# Antibody variants against a polyketide cyclase/dehydrase

The target is a polyketide cyclase/dehydrase from Actinomycetes.

Target sequence: MSPIPLETTINGPVDRVFDIVTQVRFWPQWHVLTRAVTGTIERPFLPGDEFTEFIRTAEGTLELAWKVVEHERPRRVTIQPIGRPGFISYTFEEVADGTLFRRVVDGGGQTASGTVTSDTESRSVANLKAFAEDILAREKKGATYP

Starting antibody Fv, with heavy (H:) and light (L:) chains each numbered sequentially: VH: QVQLQESGPGLVKPSETLSLTCTVSGFSIKNQLWHWVRQAPGKGLEWLGVIINVEFPVYNTPFTSRLTISVDTSKNQFSLKLSSVTAADTAVYYCARLGPSANYHWGQGTLVTVSS VL: EIVLTQSPDFQSVTPKEKVTITCRASQSVYNSLHWYQQKPDQSPKLLIKHATTLASGIPSRFSGSGSGTDFTLTINSLEAEDAATYYCQQGLMVPKTFGQGTKLEIK

A model of the two together, with the target as the first chain:
């Protein structure tokens, strides 16, 4: 089965959107299932960075470890699971209305569980759009995100 | 060099609270996974719980009503409290940093005996 | 909870022989399976991470294989210092779980 991309247009510059998406410390605030994160989480991704996320599913809490394996800021980044097959790729394209964000998940078999569905992934992408646009609007008003 | 050292009373009376502290040196306690594991005499390893990124504890199911794991970042320490202990809680208690991608470090372990 | 079952529980072995210890998970853990060595009165020591990756400083006579539900730890030429108890541990799901242990003794 081919990977299925999810996409949205985020009203903001491509480099800022990249840096928001690739700061794992924000993931619990926009990923529907992510409860906590640890590792290299407090700055945008660099090549070889590793982090762990804890997601709540119907089967329990999964500990998912990731490594940044492809990195071309601000246009693309790919993470791979450690100890599992699959990947997630993020791409960012400058468009007239901001940044076209695209998230491609190859479940390689499994991410996960029946709790991780196209619906939960679509809601996470919608949450990301709202979260990123809120941060960027606050920055235009001179506020800093804590 | 990362070092973990358990401390606390080695003897606890039944029905009381077992309390241990793990002091972490050579490494910041933030952004890491900190675990408690125990081993009853002659038995295997039993995972008790983890505190994730100083904020989020997750406990093994049999212990959810009795176990508290907490962090004191100013002292670079994390702690375990196990309430209402019985002789079945007699074990060597290890603090540990465990993870799929990080260096795996164990404390030396401390024996806690539950006895009248 | 993911249950890990090791085999055998105990094995008495001769130096220089090949030793195989198995671990079976009650459901797939993919490659999120780790092996530890514990000597008497010592803390556990990581041998193999993610089913097959040798931990830093571990002799190459140790190796791991398997994925999904069936995993194997191999000691290719046993040394006297390898007398210990060996545990598998799954890293996928919380709560973390360990196998019951396999004790190796030297004949």
């Amino acid at each position: 089965m081919s990977p299925i991309p999810l996409e949205t247009t985020i009203n903001g510059p491509v480099d800022r959107v990249f840096d928001i998406v690739t700061q794992v410390r924000f993931w619990p605030q926009w990923h529907v299932l992510t409860r906590a994160v640890t590792g290299t989480i407090e700055r945008p991704f660099l090549p070889g960075d590793e982090f762990t996320e804890f997601i709540r599913t119907a089967e329990g809490t999964l500990e998912l470890a990731w490594k940044v394996v492809e990195h071309e800021r601000p246009r693309r980044v790919t993470i791979q699971p450690i100890g599992r097959p699959g990947f997630i790729s993020y791409t960012f394209e400058e468009v007239a209305d901001g940044t076209l964000f695209r998230r491609v998940v190859d479940g390689g078999g499994q991410t996960a569980s029946g709790t991780v569905t196209s619906d939960t992934e679509s809601r996470s992408v919608a949450n990301l759009k709202a979260f990123a646009e809120d941060i960027l609007a606050r920055e235009k008003k001179g506020a800093t995100y804590p | 060099q990362v070092q973990l050292q358990e401390s606390g009373p080695g003897l606890v009376k039944p029905s009381e609270t077992l309390s241990l502290t793990c002091t972490v040196s050579g490494f910041s306690i933030k952004n890491q996974l900190w675990h408690w594991v125990r081993q009853a005499p002659g038995k295997g390893l039993e995972w008790l719980g983890v505190i994730i990124n100083v904020e989020f504890p997750v406990y093994n199911t049999p212990f959810t009503s009795r176990l508290t794991i907490s962090v004191d970042t100013s002292k670079n320490q994390f702690s375990l409290k196990l309430s209402s202990v019985t002789a079945a809680d007699t074990a060597v208690y290890y603090c540990a940093r465990l993870g799929p991608s990080a260096n795996y470090h164990w404390g030396q372990g401390t024996l806690v005996t539950v006895s009248s | 909870e993911i249950v890990l079952t090791q085999s055998p529980d105990f094995q008495s072995v001769t130096p220089k022989e090949k030793v195989t210890i198995t671990c079976r998970a009650s459901q797939s853990v993919y490659n999120s399976l780790h092996w530890y060595q514990q000597k008497p009165d010592q803390s556990p020591k990581l041998l193999i991470k993610h089913a097959t990756t040798l931990a830093s400083g571990i002799p190459s006579r140790f190796s791991g294989s398997g994925s999904g539900t069936d995993f194997t730890l191999t000691i290719n030429s046993l040394e006297a210092e390898d007398a210990a108890t060996y545990y598998c541990q799954q890293g996928l799901m919380v709560p973390k779980t360990f196998g019951q242990g396999t004790k190796l003794e030297i004949k």

All structures and binding changes here are computed by a model rather than measured.

## 1. L:S32N

Problem: What happens when serine in CDR-L1 becomes the somewhat larger asparagine?

Solution: Predicted affinity is higher, and this variant becomes the current lead. L:Ser32 only grazes target Ile82 and Gly83. L:Asn32 rests against Gly83 and hydrogen-bonds to its backbone, so the added reach probably gives a closer fit to this target loop.

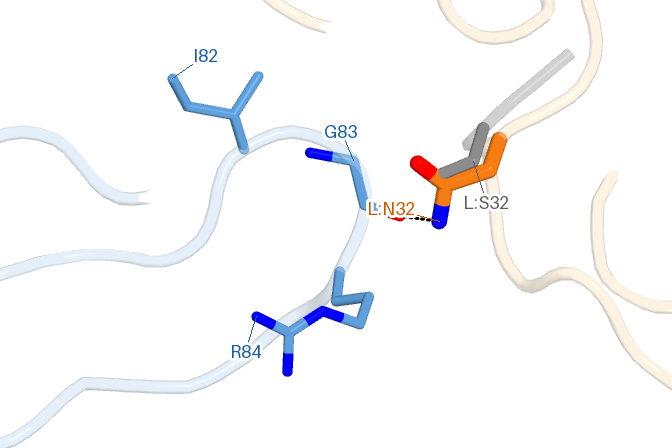
L:S32N, with the old side chain in gray, the new one in orange, and target Ile82, Gly83 and Arg84 in blue. Only one of the repeated predictions is pictured each time, with dashes for its possible hydrogen bonds; the description keeps to bonds found in a majority of the models.

## 2. L:N32F

Problem: How does an aromatic phenylalanine fare at the same position?

Solution: The model rates it less likely to bind, so asparagine stays. The ring meets target Arg84 but gives up asparagine's contacts with Gly83. Nearby, L:Asn31 trades its backbone-to-backbone hydrogen bond with Gly83 for a different bond, and L:His50 loses target Ile82. The bulk seems to unsettle its neighbors.

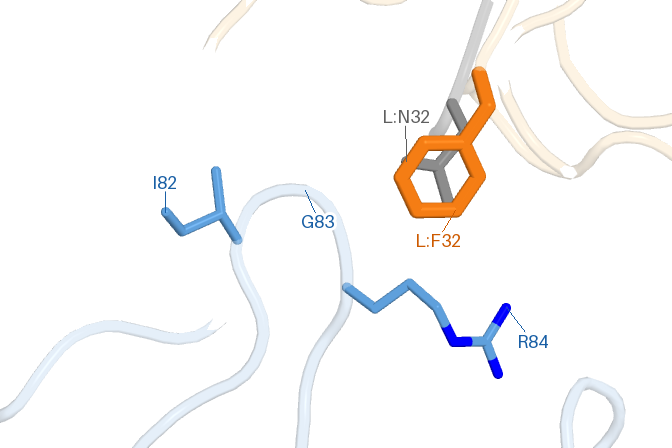
L:N32F beside target Ile82, Gly83 and Arg84.

## 3. H:P100I

Problem: In CDR-H3, what comes of replacing rigid proline with branched isoleucine?

Solution: Predicted affinity is about the same, and the current lead keeps proline. H:Pro100 touches target Ala65, whereas isoleucine lies against Glu50, Phe51 and Thr52. One patch of packing apparently substitutes for another, so touching more residues need not be a gain.

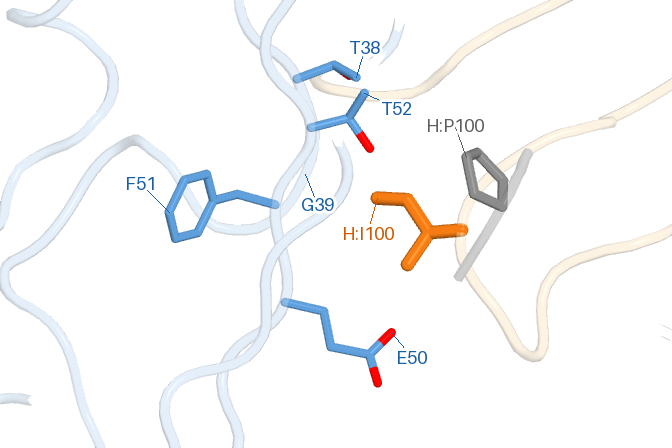
H:P100I near target Glu50, Phe51 and Thr52, with the old binder superimposed on the new pose.

## 4. H:N53L

Problem: Leucine is close to asparagine in size, but nonpolar. What does this swap do in CDR-H2?

Solution: Predicted affinity is far lower, and the swap is dropped. In the current lead, H:Asn53 just brushes target Val37, Thr38 and Ile41. Leucine presses against Val37 and Thr38, but backbone hydrogen bonds disappear between H:Asn31 and target Gly39, and between H:Gln32 and Thr38. Those CDR-H1 losses plausibly outweigh the new packing.

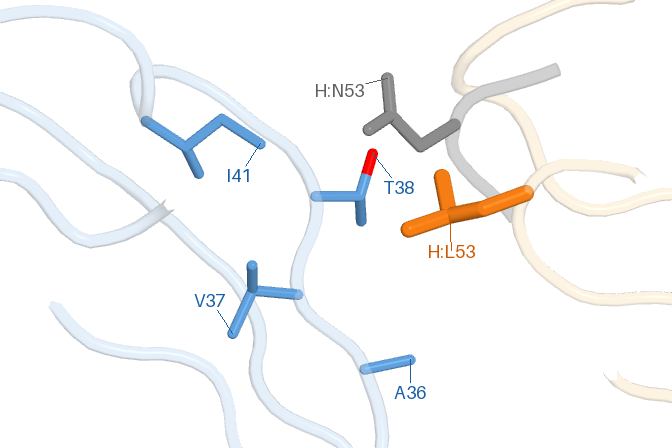
H:N53L with target Ala36, Val37, Thr38 and Ile41.

## 5. H:N53S

Problem: And if that position takes a small, polar serine?

Solution: The model sees little difference, so asparagine remains. Serine replaces the glancing contacts with a hydrogen bond to the backbone of target Val37. Polar groups give up water to form such bonds, which may explain the lack of a net benefit.

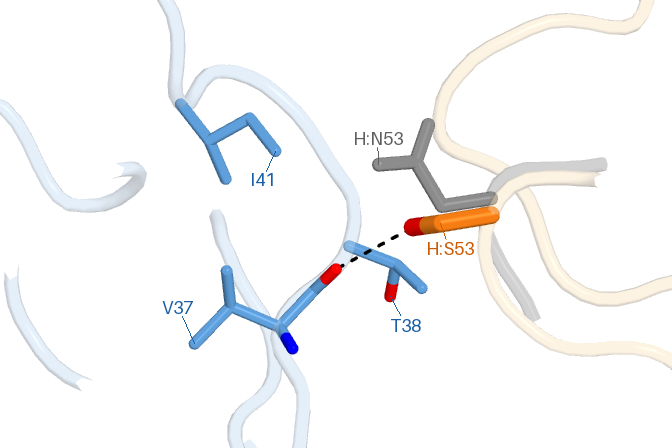
H:N53S next to target Val37, Thr38 and Ile41.

## 6. L:N32Y

Problem: Back in CDR-L1, tyrosine offers both a ring and a hydroxyl. How does it compare with asparagine?

Solution: This variant is less likely to bind, by the model, and is set aside. Tyrosine leans on target Gly83 and Arg84 without replacing asparagine's hydrogen bond. As with phenylalanine, the backbone bond from L:Asn31 to Gly83 is lost, suggesting that rings are too large here.

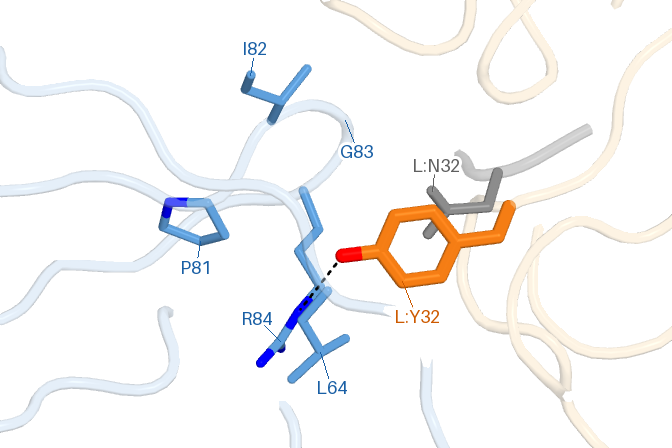
L:N32Y by the target stretch from Pro81 to Arg84.

## 7. L:N32V

Problem: What about valine here, whose side chain is branched and nonpolar?

Solution: Valine gives higher predicted affinity and joins the current lead. It keeps the packing against target Gly83, although asparagine's hydrogen bond is gone. The contacts alone do not explain the gain. Across the residues tried, a compact fit against glycine seems to matter more than a side-chain hydrogen bond.

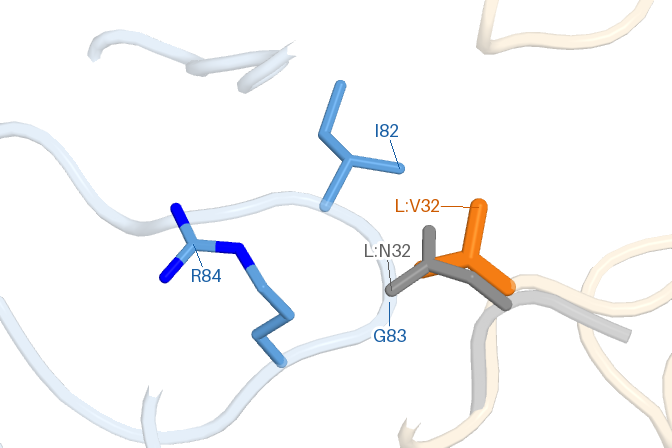
L:N32V alongside target Ile82, Gly83 and Arg84.

## 8. L:L92Q

Problem: In CDR-L3, which way does a change from leucine to polar glutamine move the prediction?

Solution: Predicted affinity is lower, so leucine stays. Both residues make a backbone hydrogen bond with target Glu63, and glutamine also touches Leu62. Elsewhere, H:Asn31, H:Asn53 and L:Met93 gain contacts, while L:Tyr30 loses target Ala112. These mostly added contacts leave the decline unexplained, though partly burying an amide may carry a cost.

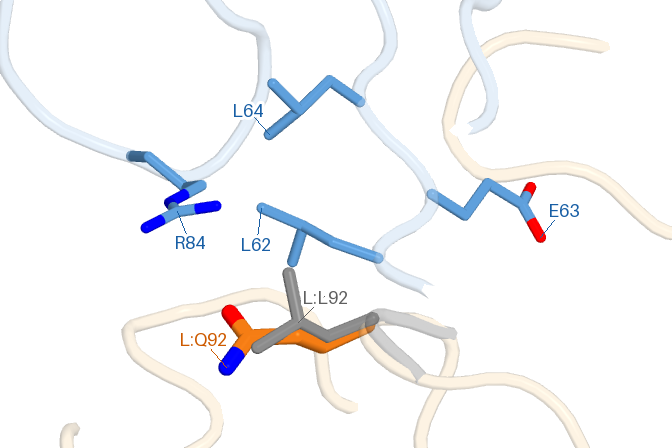
L:L92Q with target Leu62, Glu63, Leu64 and Arg84.

## 9. L:G91Y

Problem: The adjacent CDR-L3 residue is glycine. What follows when it becomes tyrosine?

Solution: Binding is less likely in the model, and glycine is retained. L:Gly91 scarcely reaches target Glu63. Tyrosine, for all its size, only skims Glu63, Ile82 and Gly83, although L:Val32 picks up target Arg84. The loop may need glycine's flexibility or small size.

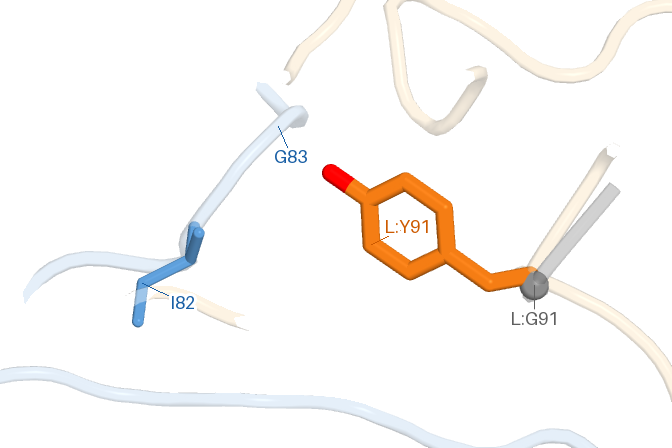
L:G91Y near target Ile82 and Gly83.

## 10. H:L33Q

Problem: How does a leucine-to-glutamine swap play out in CDR-H1?

Solution: The variant is more likely to bind, by the model, and becomes the current lead. H:Leu33 sits against target Thr38 and Phe54. Glutamine keeps Phe54 and hydrogen-bonds to target Glu63, a natural partner for an amide donor.

The surroundings adjust too. H:Asn31 bonds to target Glu42, H:Asn53 bonds to the Val37 backbone, and L:Leu92 meets target Leu62, while H:Asn31, H:Gln32 and H:Ile52 lose contacts with Thr38. The benefit may come from both the Glu63 bond and this rearrangement.

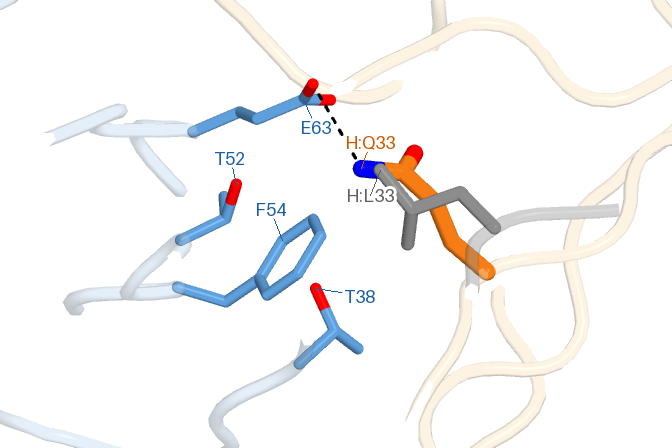
H:L33Q among target Thr38, Thr52, Phe54 and Glu63.

## 11. H:I52A

Problem: What is the effect of trimming isoleucine to alanine in CDR-H2?

Solution: Predicted affinity hardly moves, and isoleucine is kept. Alanine still contacts target Phe54. H:Phe56 gains packing with target Arg35 and Phe54, as does H:Pro100 with Glu50, while L:Leu92 and L:Met93 lose contacts along target Gly60 to Leu62. The gains and losses may cancel.

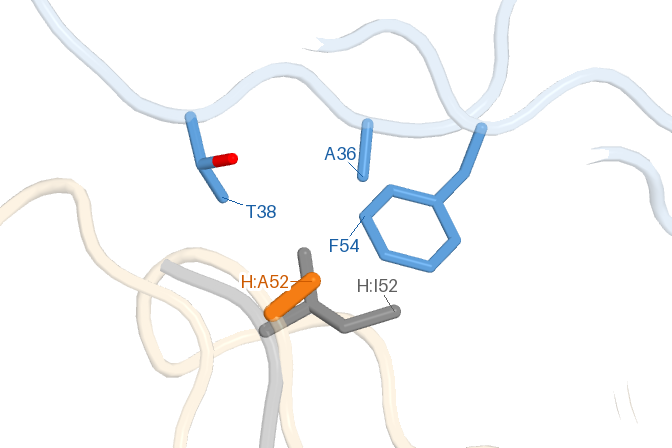
H:I52A beside target Ala36, Thr38 and Phe54.

## 12. L:V94L

Problem: Suppose valine in CDR-L3 grows by one carbon, to leucine. What changes?

Solution: By the model, binding is about as likely as before, so valine stays. Both residues touch target Phe54 and pair with the backbone of Thr61, and leucine adds packing against Thr61. The shared contacts probably supply most of what this position offers.

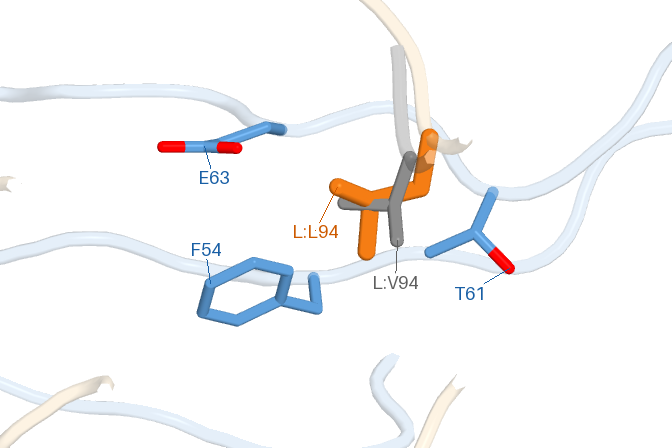
L:V94L with target Phe54, Thr61 and Glu63.

## 13. H:N53G

Problem: What if H:Asn53 in CDR-H2 becomes glycine, with no side chain at all?

Solution: Predicted affinity is essentially level, and the current lead stands. The hydrogen bond to target Val37 gives way to a faint contact with Thr38, while L:Tyr30 gains target Gln110. Together with the serine and leucine variants, this suggests that the bond is dispensable but hydrophobic bulk is unwelcome.

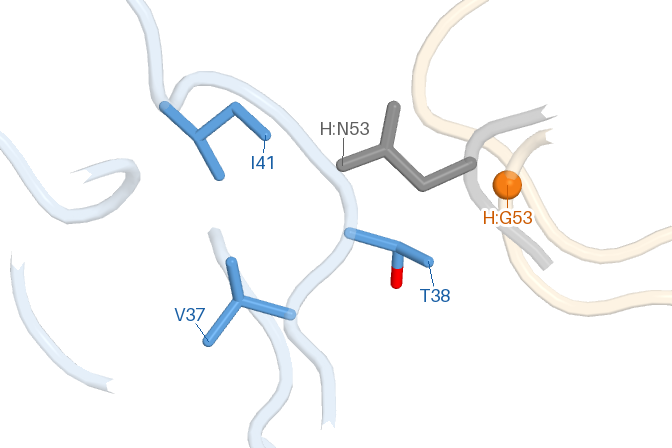
H:N53G near target Val37, Thr38 and Ile41.

## 14. L:Y30E

Problem: How does a negatively charged glutamate do in place of tyrosine in CDR-L1?

Solution: The model rates the two about equally, and tyrosine remains. Packing against target Arg84 turns into a salt bridge with it. However, L:Asn31 and L:Val32 stop packing against target Gly83, and L:Asn31 exchanges its backbone-to-backbone bond there for another hydrogen bond. The looser fit may offset the charge pairing.

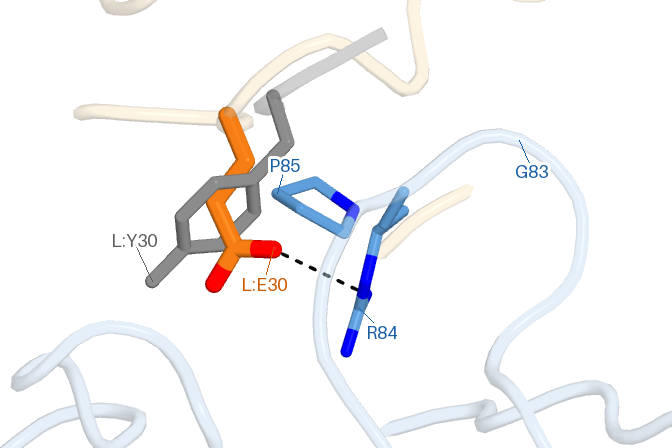
L:Y30E next to target Gly83, Arg84 and Pro85.

## 15. L:Y30F

Problem: What happens when the same tyrosine loses only its hydroxyl, becoming phenylalanine?

Solution: There is no clear change in predicted affinity, so the swap is not carried forward. Phenylalanine still lies against target Arg84 and also reaches Ala112. The hydroxyl appears to contribute little.

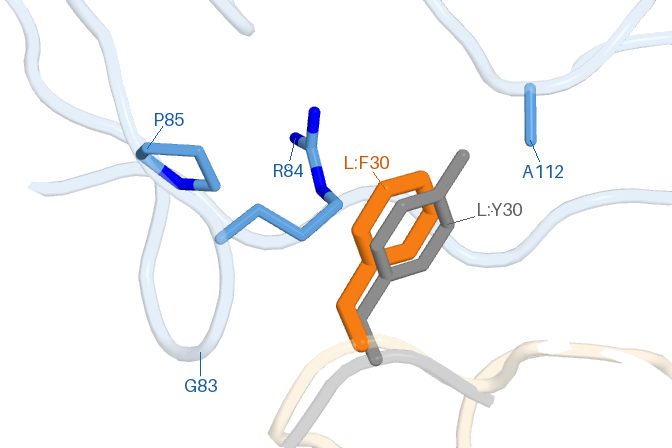
L:Y30F with target Gly83, Arg84, Pro85 and Ala112.

## What the predictions favor

The best design carries L:S32V, reached by way of asparagine, and H:L33Q. Its predicted affinity is far higher than the starting design's, and its interface is modelled with confidence.

Final sequences: VH: QVQLQESGPGLVKPSETLSLTCTVSGFSIKNQQWHWVRQAPGKGLEWLGVIINVEFPVYNTPFTSRLTISVDTSKNQFSLKLSSVTAADTAVYYCARLGPSANYHWGQGTLVTVSS VL: EIVLTQSPDFQSVTPKEKVTITCRASQSVYNVLHWYQQKPDQSPKLLIKHATTLASGIPSRFSGSGSGTDFTLTINSLEAEDAATYYCQQGLMVPKTFGQGTKLEIK

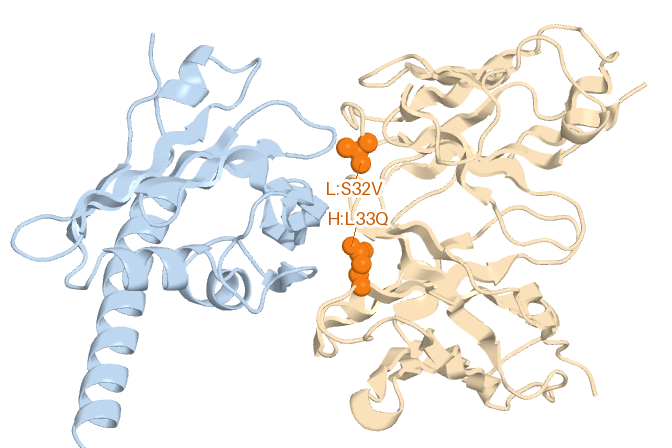
The final complex, with the target in pale blue, the binder in pale orange, and the side chains from L:S32V and H:L33Q as orange spheres.

The predictions favor a binder that pairs with exposed target backbone: H:Asn31 with Gly39, L:Asn31 with Gly83, L:Leu92 with Glu63, and L:Val94 with Thr61. Target Phe54 takes nonpolar contacts from H:Ile52 and L:Val94, with some latitude in size, while L:Met93 covers target Glu59 to Leu62. Target Glu63 suits polar partners, namely the positive charge of L:Lys96 and the amide of H:Gln33, which also touches Phe54.

At the target's Gly83 loop, the model prefers a compact valine at L:32, and accepts either a ring or a glutamate at L:30, facing Arg84. It tolerates asparagine, serine or glycine at H:53. It disfavors aromatic rings at L:32, tyrosine at L:91, glutamine at L:92 and, above all, leucine at H:53, where added packing comes with the loss of neighboring backbone hydrogen bonds.